# Side-chain substitutions in a minibinder for a thioesterase domain

The target is a thioesterase domain-containing protein.

Target sequence: MNQSTLIADPARSMLAADRSLEGLGIQVLRASEGRATAVLTVTPEMANGHGIAHGGLVFALADTAFAMAANTFGTGIATAEASISYISPARIAEELVASAEVTFHEGRRMIVDVRVRAGERTVAIYRGTGRALRAAD

Starting binder sequence: PEFVDIRIKIDGVLAVSFRFPAEMFAEDDIRALKPVARMLTRKQFGTDDGVLVWYDPERGIVHAKRLN

Predicted structure:
């Protein structure tokens, strides 16, 4: 699958600079027009003591989708504040899909909602506020 | 119907909040959160000097641990 044609140029630049995506197994499927989709398949190494995916990995997936969606409007959008609520367990072998949408954008400020799902089941709900970093001092 | 809240504060200001239903939370989740939290605070704020704060909804309690 050629994902480079589904990702807007600013988001593509952010993806190429963020080498952590390859180390975590997160794959960005598309990012354009204030929306992004990223996926992660849960492996046994990702499980916590209850046998479900670590909340930190689910957060990393959601935060990646947030960053990609926000940066479809320009590079240099950073997380200013975020919250995530874990709704249901993510189990080994499930494919987690994070769908991000910019729902507010005025000036340098953005609000992005992200839903993480396994199939039809909601795994987590994330909201982040993004802020454009200054291009120069 | 209890939750575990984990929060990252940088210079005393809340930056990220994580809410787990208590039955989904395990202590090793904190270990998995630290590298992600450190990367976030370094990338967004240019510092590793953040604090991870653990809240028990019945006690309000606290356990605080520096990220660095």
């Amino acid at each position: 699958m050629n994902q480079s044609t589904l990702i807007a140029d600013p988001a593509r630049s952010m993806l190429a600079a963020d080498r952590s995506l390859e180390g975590l197994g997160i794959q960005v499927l598309r990012a354009s027009e204030g929306r992004a989709t990223a996926v992660l398949t849960v492996t046994p190494e990702m499980a916590n003591g209850h046998g479900i995916a670590h909340g930190g990995l689910v957060f990393a997936l959601a935060d990646t989708a947030f960053a990609m969606a926000a940066n479809t409007f320009g590079t240099g959008i950073a997380t200013a504040e975020a919250s995530i609520s874990y709704i249901s367990p993510a189990r080994i072998a499930e494919e987690l899909v994070a769908s991000a949408e910019v729902t507010f954008h005025e000036g340098r400020r953005m609000i992005v909602d992200v839903r993480v799902r396994a199939g039809e089941r909601t795994v987590a709900i994330y909201r982040g506020t993004g802020r454009a970093l200054r291009a120069a001092d | 119907p209890e939750f575990v809240d984990i929060r990252i504060k940088i210079d005393g200001v809340l930056a990220v909040s994580f809410r787990f239903p208590a039955e989904m939370f395990a202590e090793d989740d904190i270990r998995a959160l630290k590298p992600v939290a450190r990367m976030l605070t370094r990338k967004q704020f240019g510092t590793d000097d953040g604090v991870l704060v653990w809240y028990d909804p019945e006690r309000g309690i606290v356990h605080a641990k520096r990220l660095n």

All structures and binding outcomes here are computed predictions, and none has been checked by experiment.

## The first helix and the pairing strand

The first mutant is A32V, and the computed result is tighter binding to the target. In the binder's first helix, A32 rests against target H54. Valine keeps that contact and also reaches target G56 and L57, although binder V16 loses touch with target A82. The branched side chain probably covers a nonpolar patch that alanine is too short to fill. A32V is kept, and this mutant becomes the baseline, the best design so far and the one on which new substitutions are made and judged.

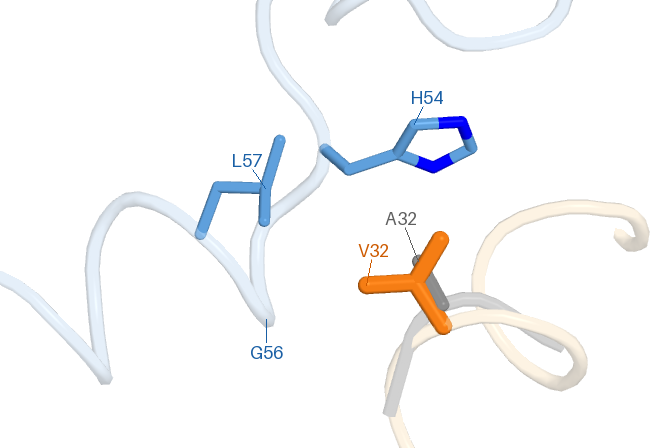
A32V, with the old side chain in gray, the new one in orange, and target H54, G56 and L57 in blue. Throughout, dashed lines are the polar contacts of just the one model drawn; the description keeps to bonds found in a majority of the models.

Our calculations indicate that R19Y is roughly neutral toward complex formation. Position 19 lies in the binder's second strand, which pairs with a target strand. Arginine and tyrosine both make backbone hydrogen bonds to target I84 and Y86, which may be why the exchange matters so little. Tyrosine adds a contact with target S85, and binder M24 gains one with target Y86, to no clear benefit. The baseline keeps R19.

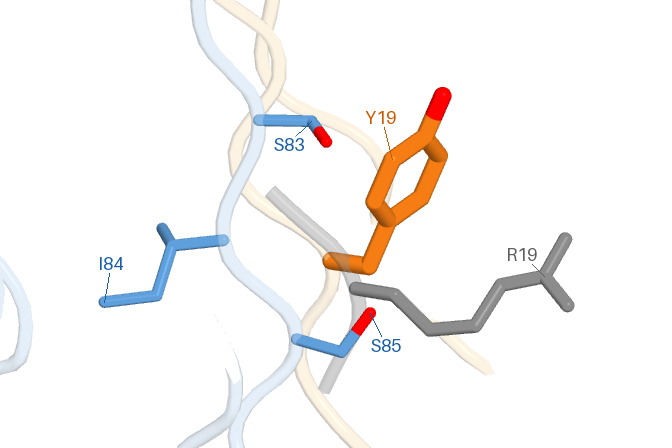
R19Y beside target S83, I84 and S85.

## The loop and its flanks

For the mutant with F20L and F25L, predicted affinity declines sharply. In the baseline, F20 on the pairing strand lies against target G55 and Y86, while F25, in the following loop, hydrogen-bonds through its backbone to target H50. With the leucines, the binder cannot be placed reliably on the target. Leucine is hydrophobic too, so the size or flat shape of a ring may matter at one or both sites. Both phenylalanines stay.

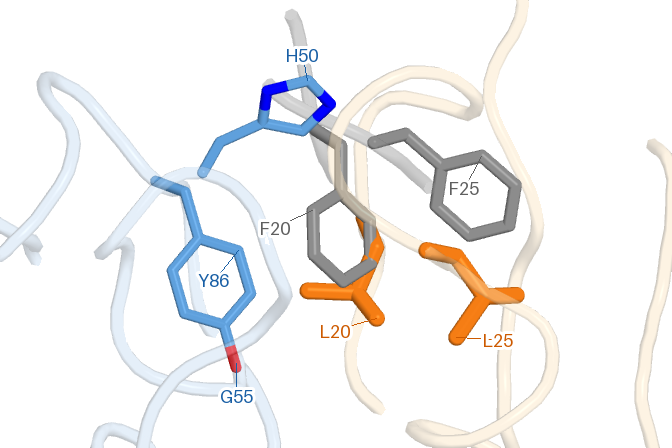
F20L and F25L with target H50, G55 and Y86.

Our model suggests that M24S with V36S greatly enhances recognition of the target. In the loop, serine keeps the backbone hydrogen bond from position 24 to target N48 but gives up methionine's contacts with target I52, S88 and P89. In the helix, V36 leans on target F59, whereas S36 only grazes G56 and F59.

Elsewhere, binder K43 gains a salt bridge to target D63 and binder V16 regains target A82, while binder L33 and Q44 stop packing against target G56 and T79, respectively. Smaller side chains may let the binder settle differently, but the contacts do not clearly explain so large a gain, and neither substitution can be credited alone. Both enter the baseline.

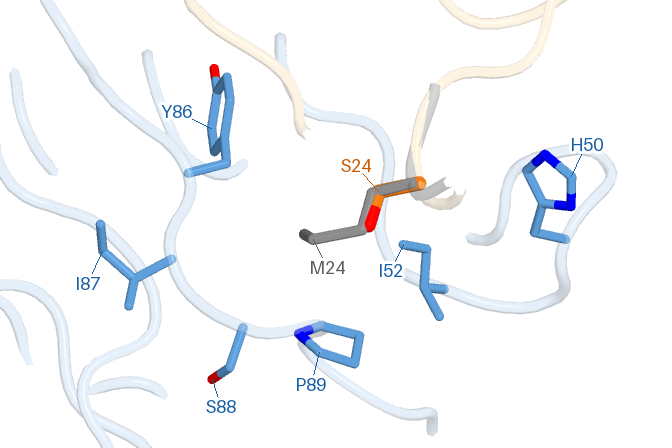
M24S near target H50, I52 and Y86 through P89.

After L14R and R19G, the binder is expected to bind far more loosely. Both sit on the pairing strand, where L14 skims target E81, and R19 bonds to the backbone of target I84 and Y86 while touching S85. The mutant has no dependable bound structure. Glycine can make the same backbone bonds in principle, but its flexibility tends to destabilize strands, which could explain why tyrosine is tolerated at 19 and this pair is not. The new charge at 14 may also contribute. Neither is kept.

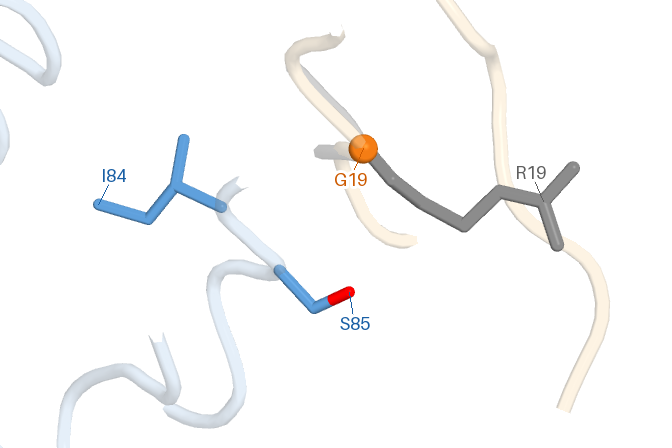
R19G next to target I84 and S85.

## Around the helix face

Computed for S24I with K43H: much weaker binding to the target. The baseline's S24 makes its backbone bond to target N48, and K43, late in the helix, pairs with target D63. Where the mutant would sit is uncertain. Histidine is shorter than lysine and mostly uncharged at neutral pH, so it is unlikely to sustain the salt bridge, and isoleucine's branching near the backbone could strain the loop. Either could be responsible, and the baseline stands.

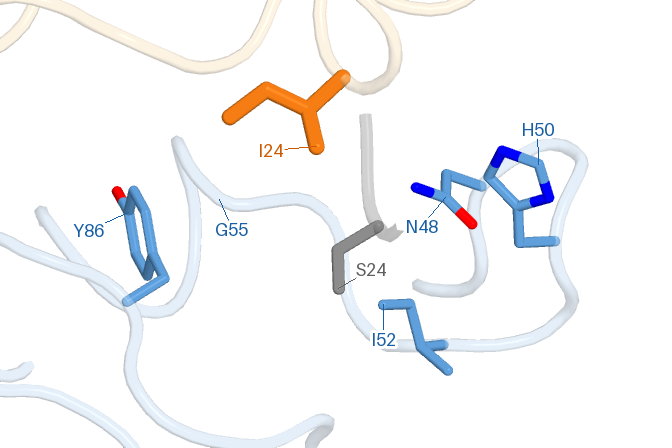
S24I, overlaid on the earlier design's pose, with target N48, H50, I52, G55 and Y86.

Our calculations indicate that S17G with L40Y strongly disfavors complex formation. S17, in the middle of the pairing strand, makes backbone bonds to target A82 and I84 and touches S83. L40 reaches from the helix to target F59. No convincing complex emerges for the mutant. Glycine may loosen the strand, and tyrosine may be too bulky for the space leucine occupies, but the effects cannot be separated. Both are discarded.

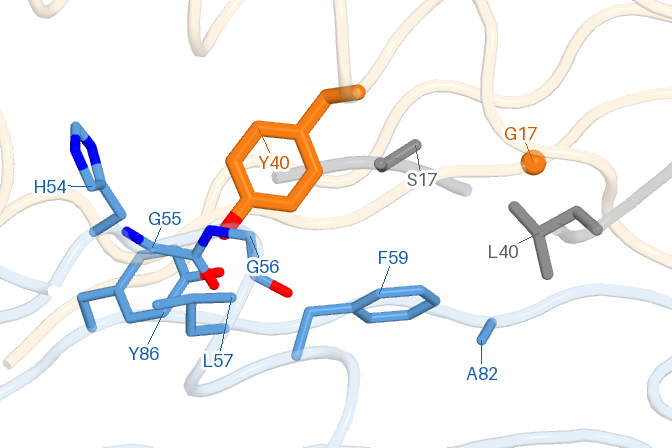
S17G and L40Y, superimposed on the earlier design's pose, with target residues including G56, F59, A82 and Y86.

For the mutant carrying E23R and D28H, modelled affinity falls steeply. Loop residue E23 only brushes target H50, whereas D28, at the start of the helix, nestles against target N48 and H54 and hydrogen-bonds to the backbone of G49. The mutant's placement is too uncertain to read contacts from. D28H is the more natural suspect, since a small hydrogen-bond acceptor gives way to a larger ring, but the charge reversal at 23 is not ruled out. The baseline is unchanged.

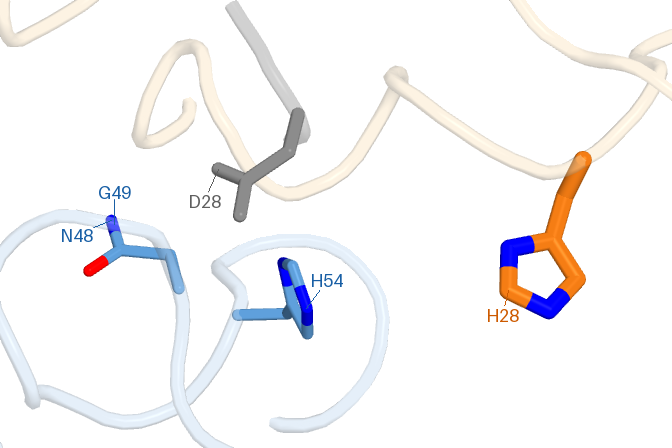
D28H, laid onto the earlier design's pose, beside target N48, G49 and H54.

Our model suggests that V16A with S36V enhances recognition of the target. On the strand, alanine keeps valine's contact with target F59 and loses the one with A82. On the helix, the restored V36 presses against target G56 and F59, which serine only grazed, and binder M39 gains a contact with target L21.

Positions 16 and 36 thus approach the same target ring. One reading is that valines at both crowd it, and that shrinking either gives relief. This would fit the earlier gain with V36S, though no mutant isolates the effect. Both substitutions join the baseline.

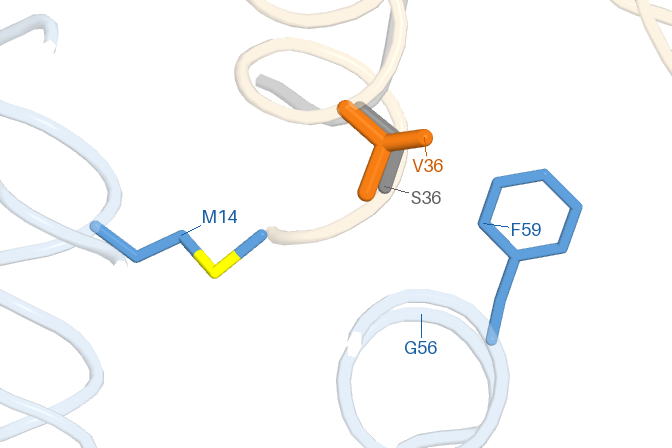
S36V with target M14, G56 and F59.

## The helix rim, with strand and loop neighbors

After R42K, the binder is predicted to bind about as before. Position 42 is late in the helix, and neither arginine nor lysine makes a lasting contact with the target. Exchanging one long, positive side chain for another there seems to give the interface little to respond to. R42 stays.

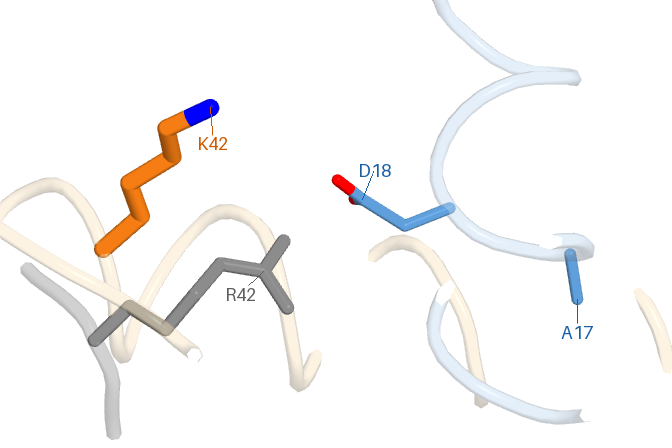
R42K with target A17 and D18.

Computed for F25Y with R42H: essentially unaltered binding. Tyrosine preserves both the aromatic ring at 25 and the backbone bond to target H50, and H42 is as detached as arginine. Binder D29 adds a hydrogen bond to the backbone of target G55, binder P35 meets target A11, and binder M39 trades target L21 for M14. These shifts bring no net advantage, so the mutant is not carried forward.

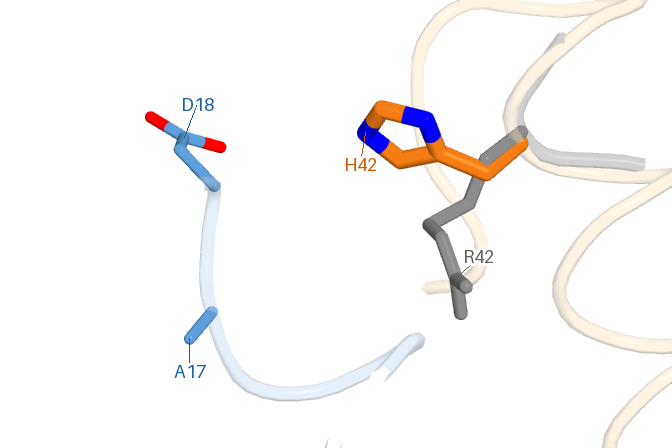
R42H with target A17 and D18.

Our calculations indicate that A15S with R42Q has little effect on complex formation. Strand residue 15 bonds backbone to backbone with target A82, whether it is alanine or serine. Glutamine at 42 again finds no stable partner on the target, which suggests that the positive charge there is dispensable. The baseline remains as it is.

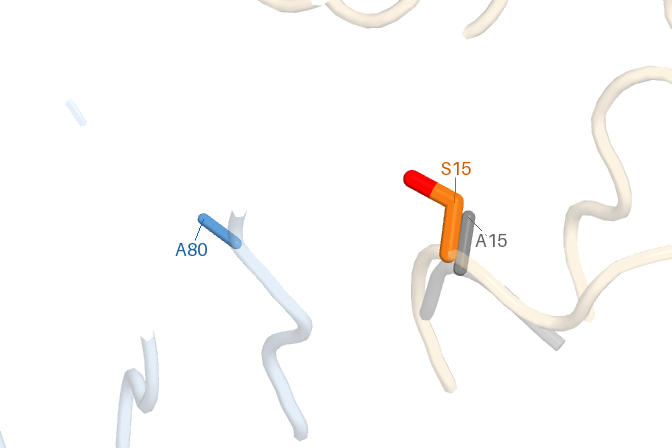
A15S near target A80.

## Where the strand runs into the loop

For the mutant combining R19K and F25S, predicted affinity drops substantially. K19 retains the backbone bonds to target I84 and Y86 and touches S85, but S25 loses the bond to target H50. Binder S24 also lets go of target N48, binder F20 of target G55, and binder S17 of target S83. New contacts from binder D29 to target H54 and G55 do not compensate.

Because the strand pairing survives while the loop's bonds fail, F25S is the likelier cause, although it is not tested alone. An aromatic ring at 25 may hold the loop in shape, consistent with the tyrosine and leucine mutants. Neither substitution is kept.

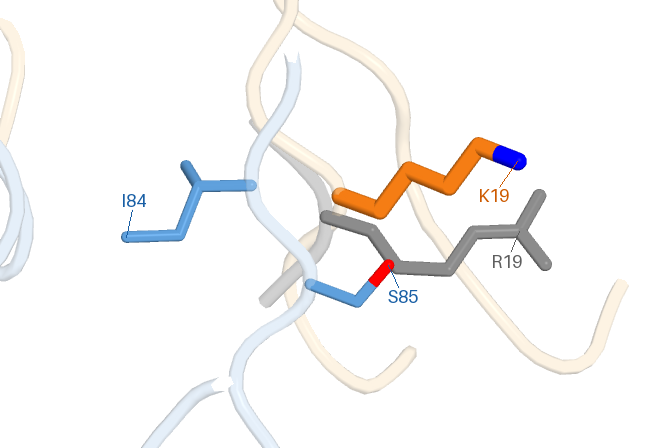
R19K beside target I84 and S85.

Our model suggests that S24M with I61T leaves recognition of the target about the same. Methionine keeps the backbone bond to target N48 and recovers its contacts with I52, S88 and P89. Position 61, in the binder's fourth strand, has no persistent target contact either way. Binder A26 and D29 gain contacts with target G49 and G55, respectively, while binder S17 loses target S83. Methionine's extra packing appears to buy little, and the result also cautions against crediting the earlier large gain to M24S alone. The baseline keeps S24 and I61.

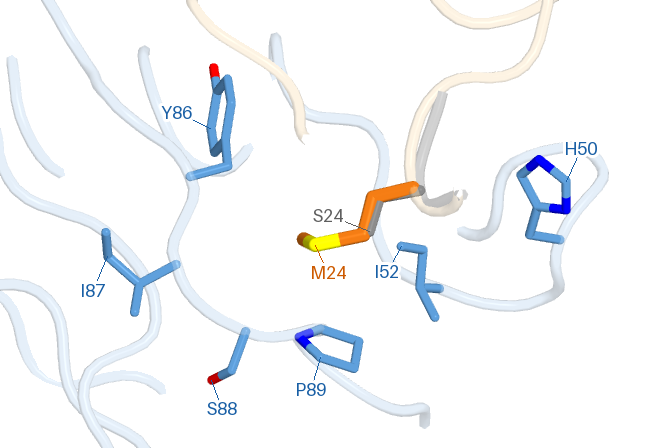
S24M near target H50, I52 and Y86 through P89.

After E23S and M39L, the binder is expected to hold on much as before. Serine, like glutamate, only brushes target H50 from the loop. In the helix, M39 rests on target L21 and F59, while the shorter leucine makes just glancing contact with L21 and D63. Methionine's reach therefore seems optional, as does the negative charge at 23. The baseline does not change.

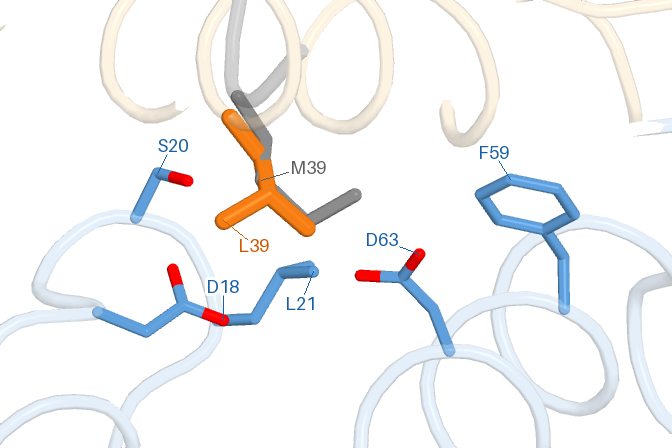
M39L among target D18, S20, L21, F59 and D63.

Computed for R19K with F20D: far weaker binding to the target. The baseline's R19 pairs with target I84 and Y86, and its F20 lies against target G55 and Y86. The mutant yields no trustworthy bound arrangement. Lysine at 19 has already proved compatible with the modelled strand pairing, so suspicion falls on aspartate, which puts a short, charged group where a nonpolar ring sat. Still, both mutants containing R19K fare badly, so it cannot be cleared. Both substitutions are dropped.

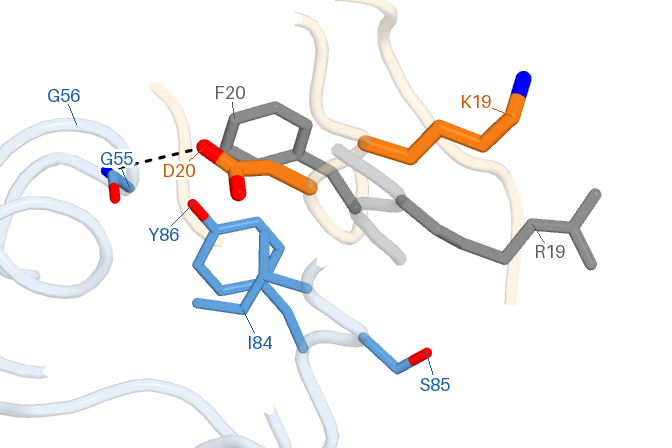
R19K and F20D with target G55, G56, I84, S85 and Y86.

## The interface as a whole

The best design is the baseline established by V16A with S36V. It differs from the start by V16A, M24S and A32V, and is predicted to bind far better, with a confidently modelled interface.

Final binder sequence: PEFVDIRIKIDGVLAASFRFPAESFAEDDIRVLKPVARMLTRKQFGTDDGVLVWYDPERGIVHAKRLN

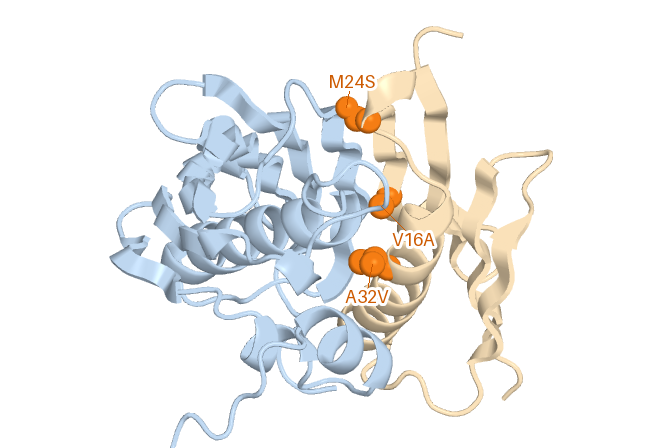
The final complex, with the target in pale blue, the binder in pale orange, and side chains that differ from the start as orange spheres.

The predictions favor a binder strand whose positions 15, 17 and 19 pair through the backbone with target A82, I84 and Y86. Side chains can vary somewhat at 15 and 19, while phenylalanines at 18 and 20 cover the surface around target G55, F59, I84 and Y86. In the loop, the backbone at 24 and 25 bonds to target N48 and H50, with serine or methionine acceptable at 24 and an aromatic residue apparently preferred at 25.

On the helix, the favored design uses D28 and D29 against target N48 and H54, valine at 32 against target H54, G56 and L57, and K43 opposite target D63. Target F59 is surrounded by nonpolar binder side chains, with a small alanine at 16 alongside V36, M39 and L40. Binder position 42 tolerates every replacement tried.

The predictions argue against glycine in the pairing strand, losing the rings at 20 and 25, isoleucine at 24, tyrosine at 40, histidine at 28 or 43, and possibly arginine at 14 or 23 and lysine at 19. Each of these warnings comes from a double mutant, so the individual culprits remain inferred.